# Design review: an antibody Fv against a Bacteroidota type I restriction modification DNA specificity domain-containing protein

Target sequence: MKIKTHQINKEYTGEYFFILSKGNNAGKPLAQPCANCFVLLADDARQKEDLFWLCFGLWQGGFFLPFLCGSVIPFIHLGDLRKIISQAGEKVAQKPEPFAQAVQLLNRLSAHQENIKAQLKLIQEAKRALMHKLLK

Starting Fv: VH: EVQLVESGGGLVQPGGSLRLSCAASGFSFFQYNMNWVRQAPGKGLEWVGQIKSIPDDYTTHYAESVKGRFTISRDDSKNSLYLQMNSLKTEDTAVYYCARLITIGSPSDYWGQGTTVTVSS VL: DIVMTQTPLSLSVTPGQPASISCKSSQSLVNSDGINLLNWVLQKPGQSPQRLIYEASKRSSGVPDRFSGSGSGTDFTLKISRVEAEDVGVYYCMQSLELFTFGQGTKLEIK

Predicted structure:
């Protein structure tokens, strides 16, 4: 694999995904590029999938946070990002079944989290609607 | 080869419910935001809603015309996208498309062939 | 909410002649990176939609160079330099800055 700084309008072939470089969420995998991101170039689709979930897990687990730099807008250096992903990648490569189970659980937790957010929003909307109806 | 195959359309009475499915293959489904787009008979395209990929917590967004009635979900382990439609109205009659739509960069958009929903007394 | 307005809503064109479609948005479609997030989509009869133009002026892979997009901010134009029989269908502008919104569509027919 290779990780590079993305340049606006640069196009890539093969298997790749983007990783946010700035903000408190630096290290977050992205569905689409932006000016403040890296690109991870995977050797094949399987490696992309494994690295995508690894990067997502590292970001959710706060593994990039100690490496954030800057005073006003945090950012992560490319070298630190490469090291964190490579070292974690070696560890999970020795534990393929536990990693696959962790990915499955992350999927379920993320779906559950969205369901909880949706319920909270519905409750807030119901409270608002009740009082608007009463005082109309 | 990339495929998006919708299913679950049919005839339903107003006030009824229907669940659409979309089976994805040939691309990394987990990586992308996914959309539903519909087209009423003889009318233009209307975006229905989107579900984000897992880095954005599967957050959903809806067109105002369907908010509170429609729910989008996905199952990345099954490469599947879903649309739950409740409290259906006659104006919901349309062909429903599952779509991967790229916002930035060279588009590799994918559309299904659509599934027809008819809401009629 | 972003409103997309297309003109005209219908075109009838002699083969070999040019065609032009206008799209106006209710607000600027330029994102924080300076990119115009305006797209042109064609739906041929009996087919699923396909994106012809992205980022206002870039052609999708396999789209003939007789199709060209221009404009920025709120005003955009799709031009077909020489209309061919296979160009028949409905053309939509679509904003992709804030989720997605389609214009009303422009039906292109051959005389």
């Amino acid at each position: 694999m290779k990780i590079k700084t993305h340049q606006i309008n640069k196009e890539y072939t093969g298997e790749y995904f983007f990783i946010l470089s700035k903000g408190n969420n630096a290290g977050k995998p992205l569905a689409q590029p932006c000016a403040n991101c890296f690109v991870l170039l995977a050797d094949d689709a399987r490696q992309k999938e494994d690295l995508f979930w690894l990067c997502f897990g590292l970001w959710q687990g706060g593994f990039f946070l100690p490496f954030l730099c800057g005073s006003v807008i945090p950012f992560i250096h490319l070298g630190d990002l490469r090291k964190i992903i490579s070292q974690a990648g070696e560890k999970v490569a020795q534990k393929p079944e536990p990693f696959a189970q962790a990915v499955q659980l992350l999927n379920r937790l993320s779906a559950h989290q969205e369901n909880i957010k949706a319920q909270l929003k519905l409750i807030q909307e119901a409270k608002r609607a009740l009082m608007h109806k009463l005082l109309k | 080869e990339v495929q998006l195959v919708e299913s679950g359309g049919g005839l339903v009475q107003p006030g009824g419910s229907l669940r659409l499915s979309c089976a994805a293959s040939g691309f990394s489904f987990f990586q992308y935001n996914m959309n539903w787009v519909r087209q009423a008979p003889g009318k233009g395209l209307e975006w229905v809603g989107q579900i984000k990929s897992i880095p954005d917590d599967y957050t959903t967004h809806y067109a105002e015309s369907v908010k509170g009635r429609f729910t989008i979900s996905r199952d990345d382990s099954k490469n599947s996208l879903y649309l739950q439609m409740n409290s259906l109205k006659t104006e919901d009659t349309a062909v429903y498309y599952c779509a991967r739509l790229i916002t930035i960069g060279s588009p590799s958009d994918y559309w299904g062939q659509g599934t027809t929903v008819t809401v009629s007394s | 909410d972003i409103v997309m307005t297309q003109t005209p809503l219908s075109l009838s064109v002699t083969p070999g002649q040019p065609a032009s479609i206008s799209c106006k948005s209710s607000q600027s479609l330029v994102n924080s990176d300076g990119i115009n997030l305006l797209n042109w989509v064609l739906q041929k009869p009996g087919q699923s939609p396909q994106r012809l133009i992205y980022e206002a002026s870039k052609r999708s892979s396999g789209v003939p160079d007789r199709f060209s997009g221009s404009g920025s901010g709120t005003d955009f134009t799709l031009k077909i330099s020489r209309v061919e029989a296979e160009d028949v269908g409905v053309y939509y502008c679509m904003q992709s800055l804030e989720l997605f919104t389609f214009g009303q569509g422009t039906k292109l027919e051959i005389k």

The site centred on target Phe52, Trp53 and Phe56, an aromatic patch on a helix bordered by Lys48 and Glu49. CDR-H1 and CDR-H2 covered it, with CDR-H2 also reaching Lys28 and a second helix from Asn107 to Lys117. CDR-H3 and the light chain faced loops around Glu11 and Gln32.

All structures and effects on binding were computed with a model, not measured. Antibody residues are marked heavy or light and numbered sequentially along each chain; unmarked residues are the target's.

## CDR-H2, CDR-H1 and the two helices

The first variant, heavy I54T + light I35F, was predicted to bind far worse. Heavy Ile54 in CDR-H2 had touched all three aromatics, Asn107 and Ser110, while light Ile35 in CDR-L1 only grazed Ile8. The variant could not be placed reliably, and neither swap could be blamed alone. The starting design remained the template, the best design so far.

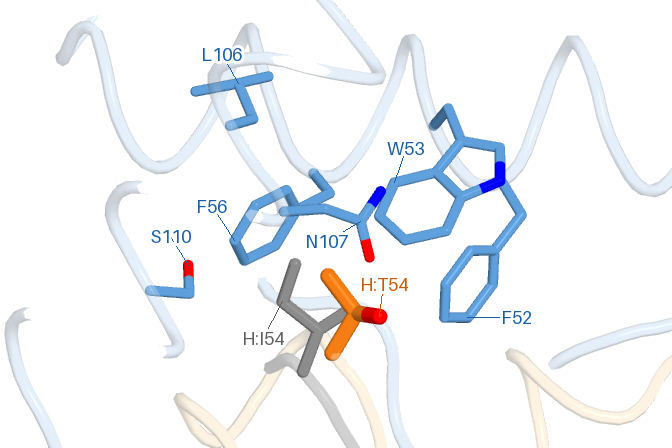
Heavy I54T overlaid on the earlier pose near Phe52, Trp53 and Phe56, with the old side chain gray, the new orange and target residues blue. Only one of the repeated predictions is pictured each time, with dashes for its possible hydrogen bonds; some don't hold up in repeat predictions, and the text doesn't count them.

Heavy D57S + Y58W, in CDR-H2, came out ahead in the prediction and became the template. Heavy Ser57 replaced a salt bridge to Lys117 with a hydrogen bond to Glu114. Heavy Trp58 lost the tyrosine's hydrogen bond to Asn107 but covered Glu114 as well as Ser110 and Ala111. Broader coverage of this helix may have helped, though the swaps were not separated.

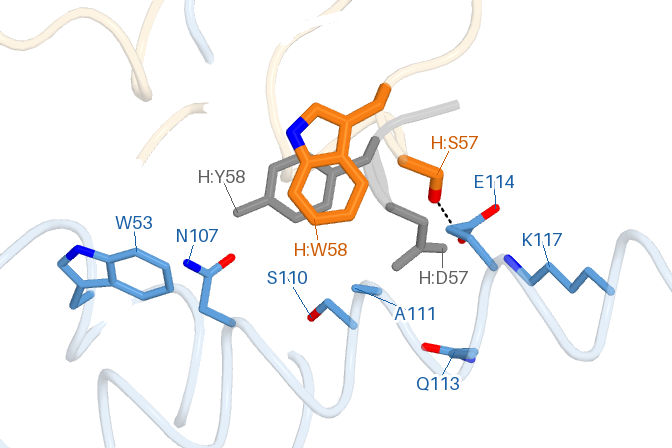
Heavy D57S + Y58W beside Asn107, Ser110, Ala111, Glu114 and Lys117.

In CDR-H1, heavy F30M was predicted to be advantageous and was carried forward. Methionine kept the contacts with Phe52 and Trp53 and shed the one with Glu49, suggesting that a flexible nonpolar chain fitted better than a ring. Elsewhere, light Lys58 gained a salt bridge to Glu11, although light Glu55 also came near that like charge.

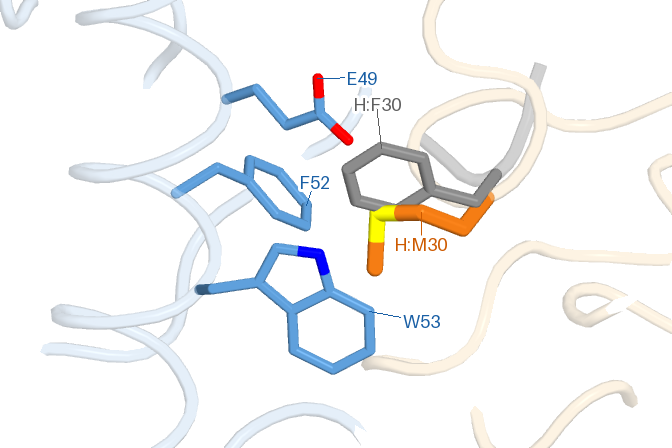
Heavy F30M beside Glu49, Phe52 and Trp53.

## The target loops and the Lys48 edge

Heavy G105R, in CDR-H3, was inferior by the score and was dropped. Glycine had only brushed Glu11, whereas arginine hydrogen-bonded to Asn9 and lay against Pro33. These added contacts did not explain the decline.

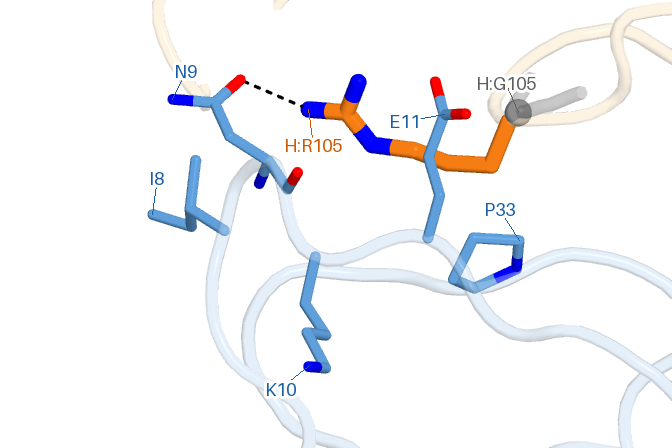
Heavy G105R near Asn9, Glu11 and Pro33.

The CDR-H1 variant heavy Q31M was expected to be a stronger binder and became the template. The glutamine had by then rested only on Phe52, while methionine reached Phe17 and Lys48 too, plausibly suiting both the rings and the lysine's hydrocarbon stem. Nearby, heavy Ser28 gained a hydrogen bond to Glu49, and heavy Tyr32 met Ala31.

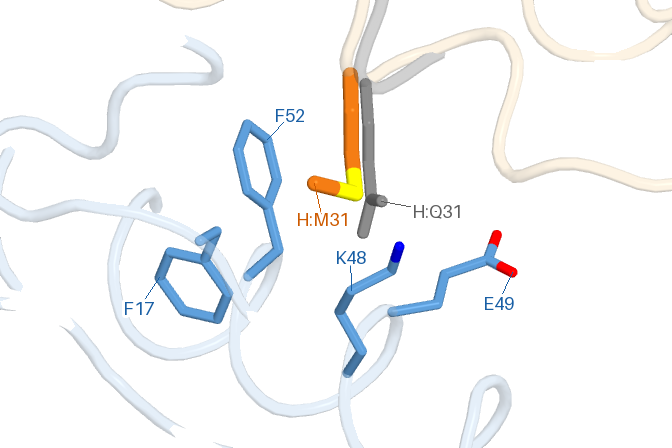
Heavy Q31M among Phe17, Lys48 and Phe52.

Light D33Y, in CDR-L1, came out far behind in the prediction. Aspartate had hydrogen-bonded to the Ala35 backbone; tyrosine extended this to Pro33 and Cys34 and touched Ile8. However, CDR-H1 lost contacts with Glu49, Phe52 and Phe17, so accommodating the ring may have shifted the Fv.

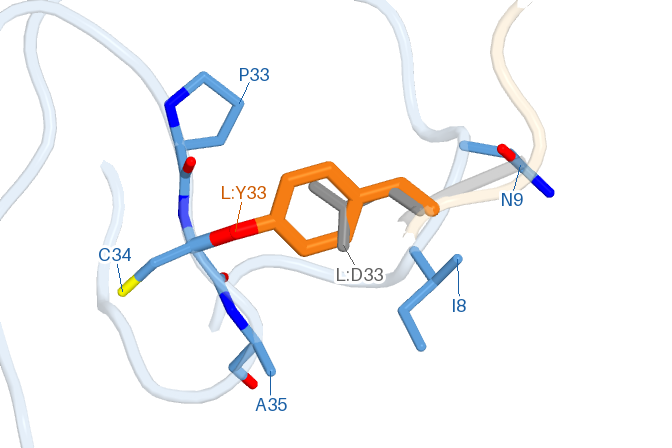
Light D33Y near Ile8, Pro33, Cys34 and Ala35, with the old binder overlaid on the new pose.

Heavy I104W was predicted to bind worse. This CDR-H3 position kept its contact with Pro33 and added Cys34, but light Tyr54 stopped packing against Glu11 and light Lys58 lost its salt bridge there. The bulky indole perhaps displaced the light chain.

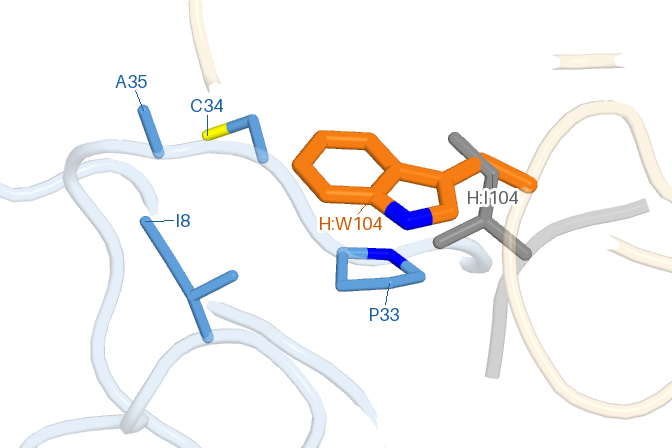
Heavy I104W beside Pro33 and Cys34.

Back in CDR-H1, heavy S28E was predicted to be very damaging. Serine's hydrogen bond to Glu49 gave way to a salt bridge with Lys48, but the new carboxylate also sat close to Glu15 and against Glu49. Repulsion or added size may have outweighed the bridge, and light-chain contacts with Ala35 and Glu11 were lost too.

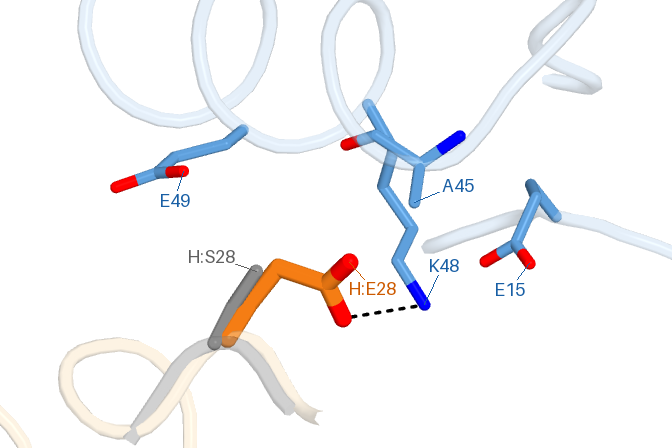
Heavy S28E among Glu15, Lys48 and Glu49.

## The aromatic patch and its neighbouring helix

Heavy W58L was far inferior by the score. Tryptophan had spanned Ser110, Ala111 and Glu114, while leucine reached only Ala111, and contacts around the aromatic patch rearranged. This suggested that the helix called for a broad, flat surface rather than hydrophobicity alone.

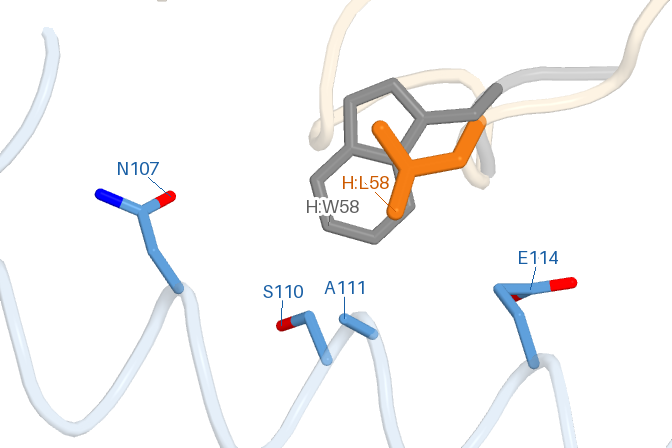
Heavy W58L facing Ser110, Ala111 and Glu114.

With heavy M30H + W58H, the Fv was expected to be a much weaker binder. Heavy His30 retained Phe52 and Trp53 and added a hydrogen bond to Glu49, but heavy His58 made no lasting contact. Losing the tryptophan's coverage was a plausible cause, although the pair left each swap's share unknown.

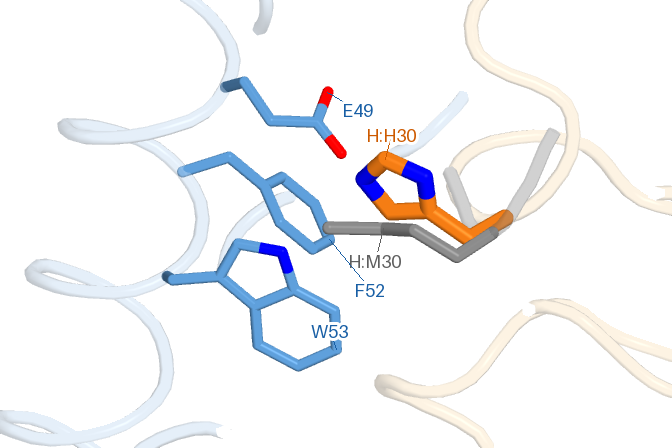
Heavy M30H beside Glu49, Phe52 and Trp53.

Heavy I54T on its own was predicted to bind far worse. Isoleucine had bridged Trp53, Phe56 and Ser110, whereas threonine held only Phe56, and heavy Met31 left Phe17. Both side chains are beta-branched, but threonine is shorter and polar, and probably left this nonpolar space underfilled.

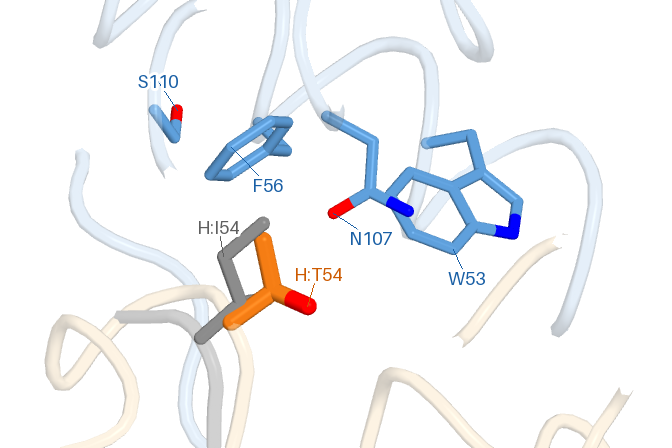
Heavy I54T near Trp53, Phe56 and Ser110.

Heavy M30F + I104T fell far behind in the prediction. Heavy Phe30 touched Glu49 again, and heavy Thr104 traded packing against Pro33 for hydrogen bonds with Gln32 and the Pro33 backbone. Light Asp33 lost Ala35. The first swap undid an earlier gain, so the threonine's own cost was uncertain.

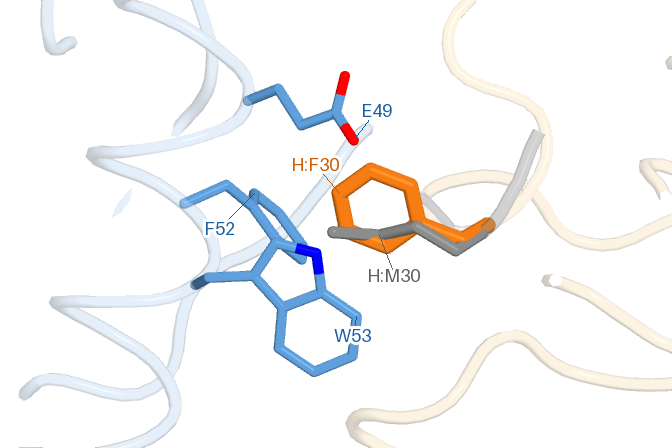
Heavy M30F beside Glu49, Phe52 and Trp53.

Heavy M30E was predicted to be severely damaging. No dependable pose emerged, so its contacts were unknown. Chemistry suggested a reason: a carboxylate would poorly replace methionine against Phe52 and Trp53, and could repel Glu49.

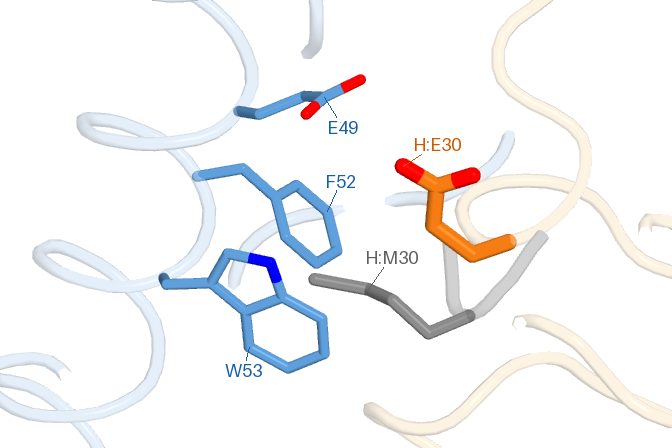
Heavy M30E with Glu49, Phe52 and Trp53.

The pair heavy I54P + G105L was much inferior by the score. Proline kept only Trp53 among the isoleucine's partners, while leucine added packing against Asn9, Phe18 and Pro33, where glycine had made little contact. Lost CDR-H2 packing or altered backbone freedom in either loop could have been responsible.

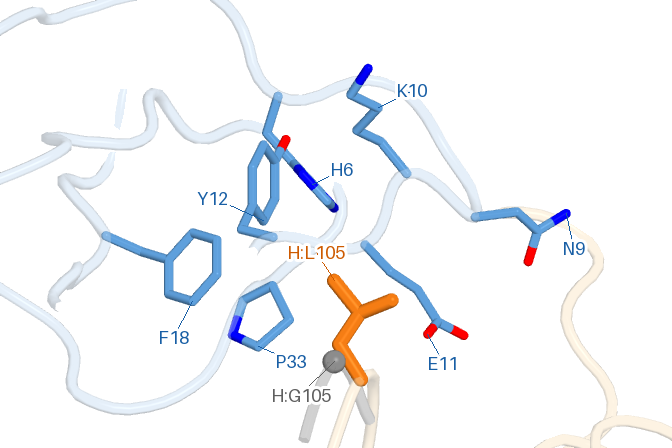
Heavy G105L near Asn9, Phe18 and Pro33.

The heavy I54F variant was expected to be a far weaker binder. Phenylalanine retained Trp53, Phe56 and Ser110 and added Asn107. Yet heavy Pro55 changed its contacts, heavy Met30 left Phe52, and light Asp33 lost its hydrogen bond to Ala35. The ring may have been too large to fit without disturbing the rest.

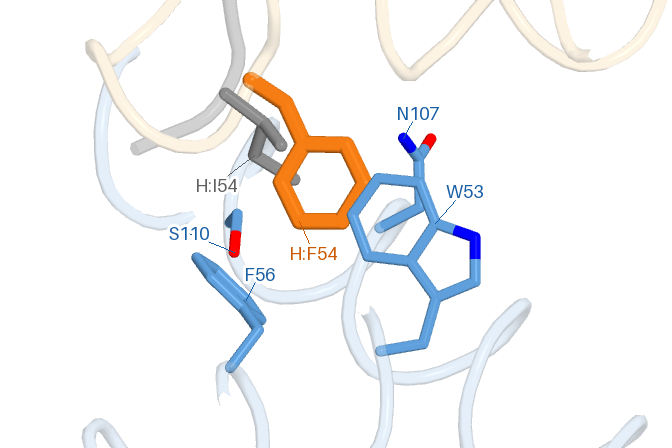
Heavy I54F among Trp53, Phe56, Asn107 and Ser110.

## CDR-H1 beside Lys48 and Glu49

Heavy M31E came out behind in the prediction. Glutamate formed a salt bridge with Lys48 and stayed against Phe52, but gave up Phe17, while heavy Ser28 lost its bond to Glu49. The charge pair apparently did not repay the lost nonpolar packing.

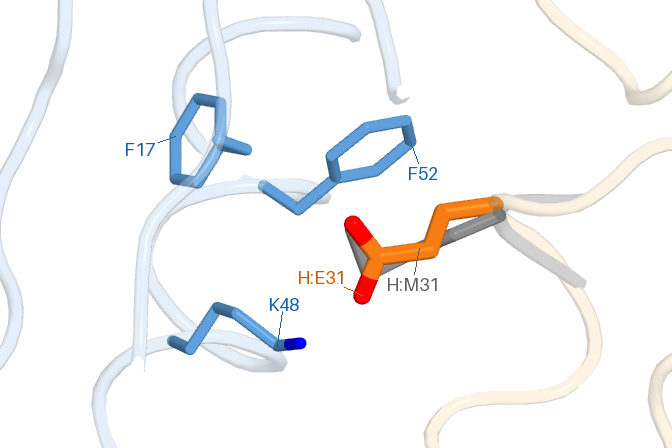
Heavy M31E among Phe17, Lys48 and Phe52.

Heavy S28Y was predicted to bind much worse. Tyrosine leaned on Glu49 and hydrogen-bonded to Trp53, replacing serine's bond to Glu49. Together with the glutamate result at this position, that suggested a preference for a small hydrogen-bond donor.

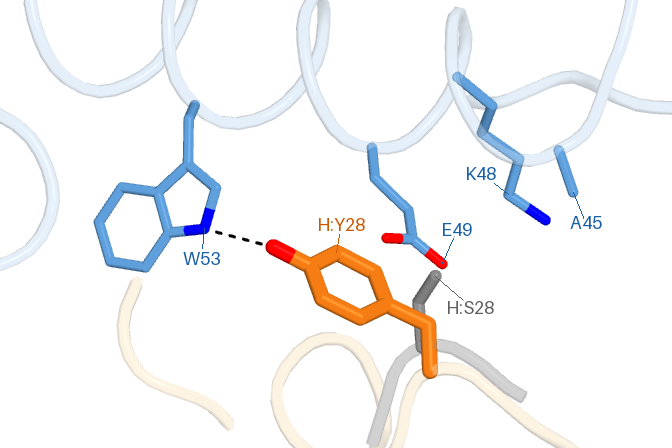
Heavy S28Y near Lys48, Glu49 and Trp53.

## The interface as a whole

The best design carried heavy F30M + Q31M + D57S + Y58W. It was predicted to bind far better than the starting Fv, and its interface was modelled with confidence.

Final Fv: VH: EVQLVESGGGLVQPGGSLRLSCAASGFSFMMYNMNWVRQAPGKGLEWVGQIKSIPDSWTTHYAESVKGRFTISRDDSKNSLYLQMNSLKTEDTAVYYCARLITIGSPSDYWGQGTTVTVSS VL: DIVMTQTPLSLSVTPGQPASISCKSSQSLVNSDGINLLNWVLQKPGQSPQRLIYEASKRSSGVPDRFSGSGSGTDFTLKISRVEAEDVGVYYCMQSLELFTFGQGTKLEIK

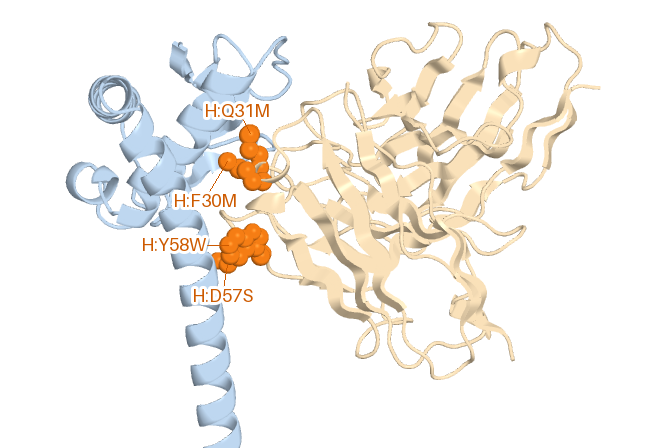
The final complex, with the target pale blue, the binder pale orange and side chains changed from the start as orange spheres.

The predictions favored a nonpolar core of well-fitted side chains: methionines at heavy 30 and 31 over Phe17, Phe52 and Trp53, isoleucine at heavy 54 against Trp53, Phe56 and Ser110, and a broad tryptophan at heavy 58, introduced with heavy Ser57, along the second helix. Around that core, they favored keeping small heavy Ser28 and Gly105, heavy Ile104 on Pro33, and light Asp33 at Ala35. Salt bridges from heavy Asp56 to Lys28 and light Lys58 to Glu11 completed the rim, though neither was tested directly.

The predictions argued against glutamate at heavy 28, 30 or 31, shrinking heavy 54 or 58, and adding bulk at heavy 28, 54, 104, 105 or light 33. New local contacts often came with losses elsewhere, so a swap was best judged across the whole interface.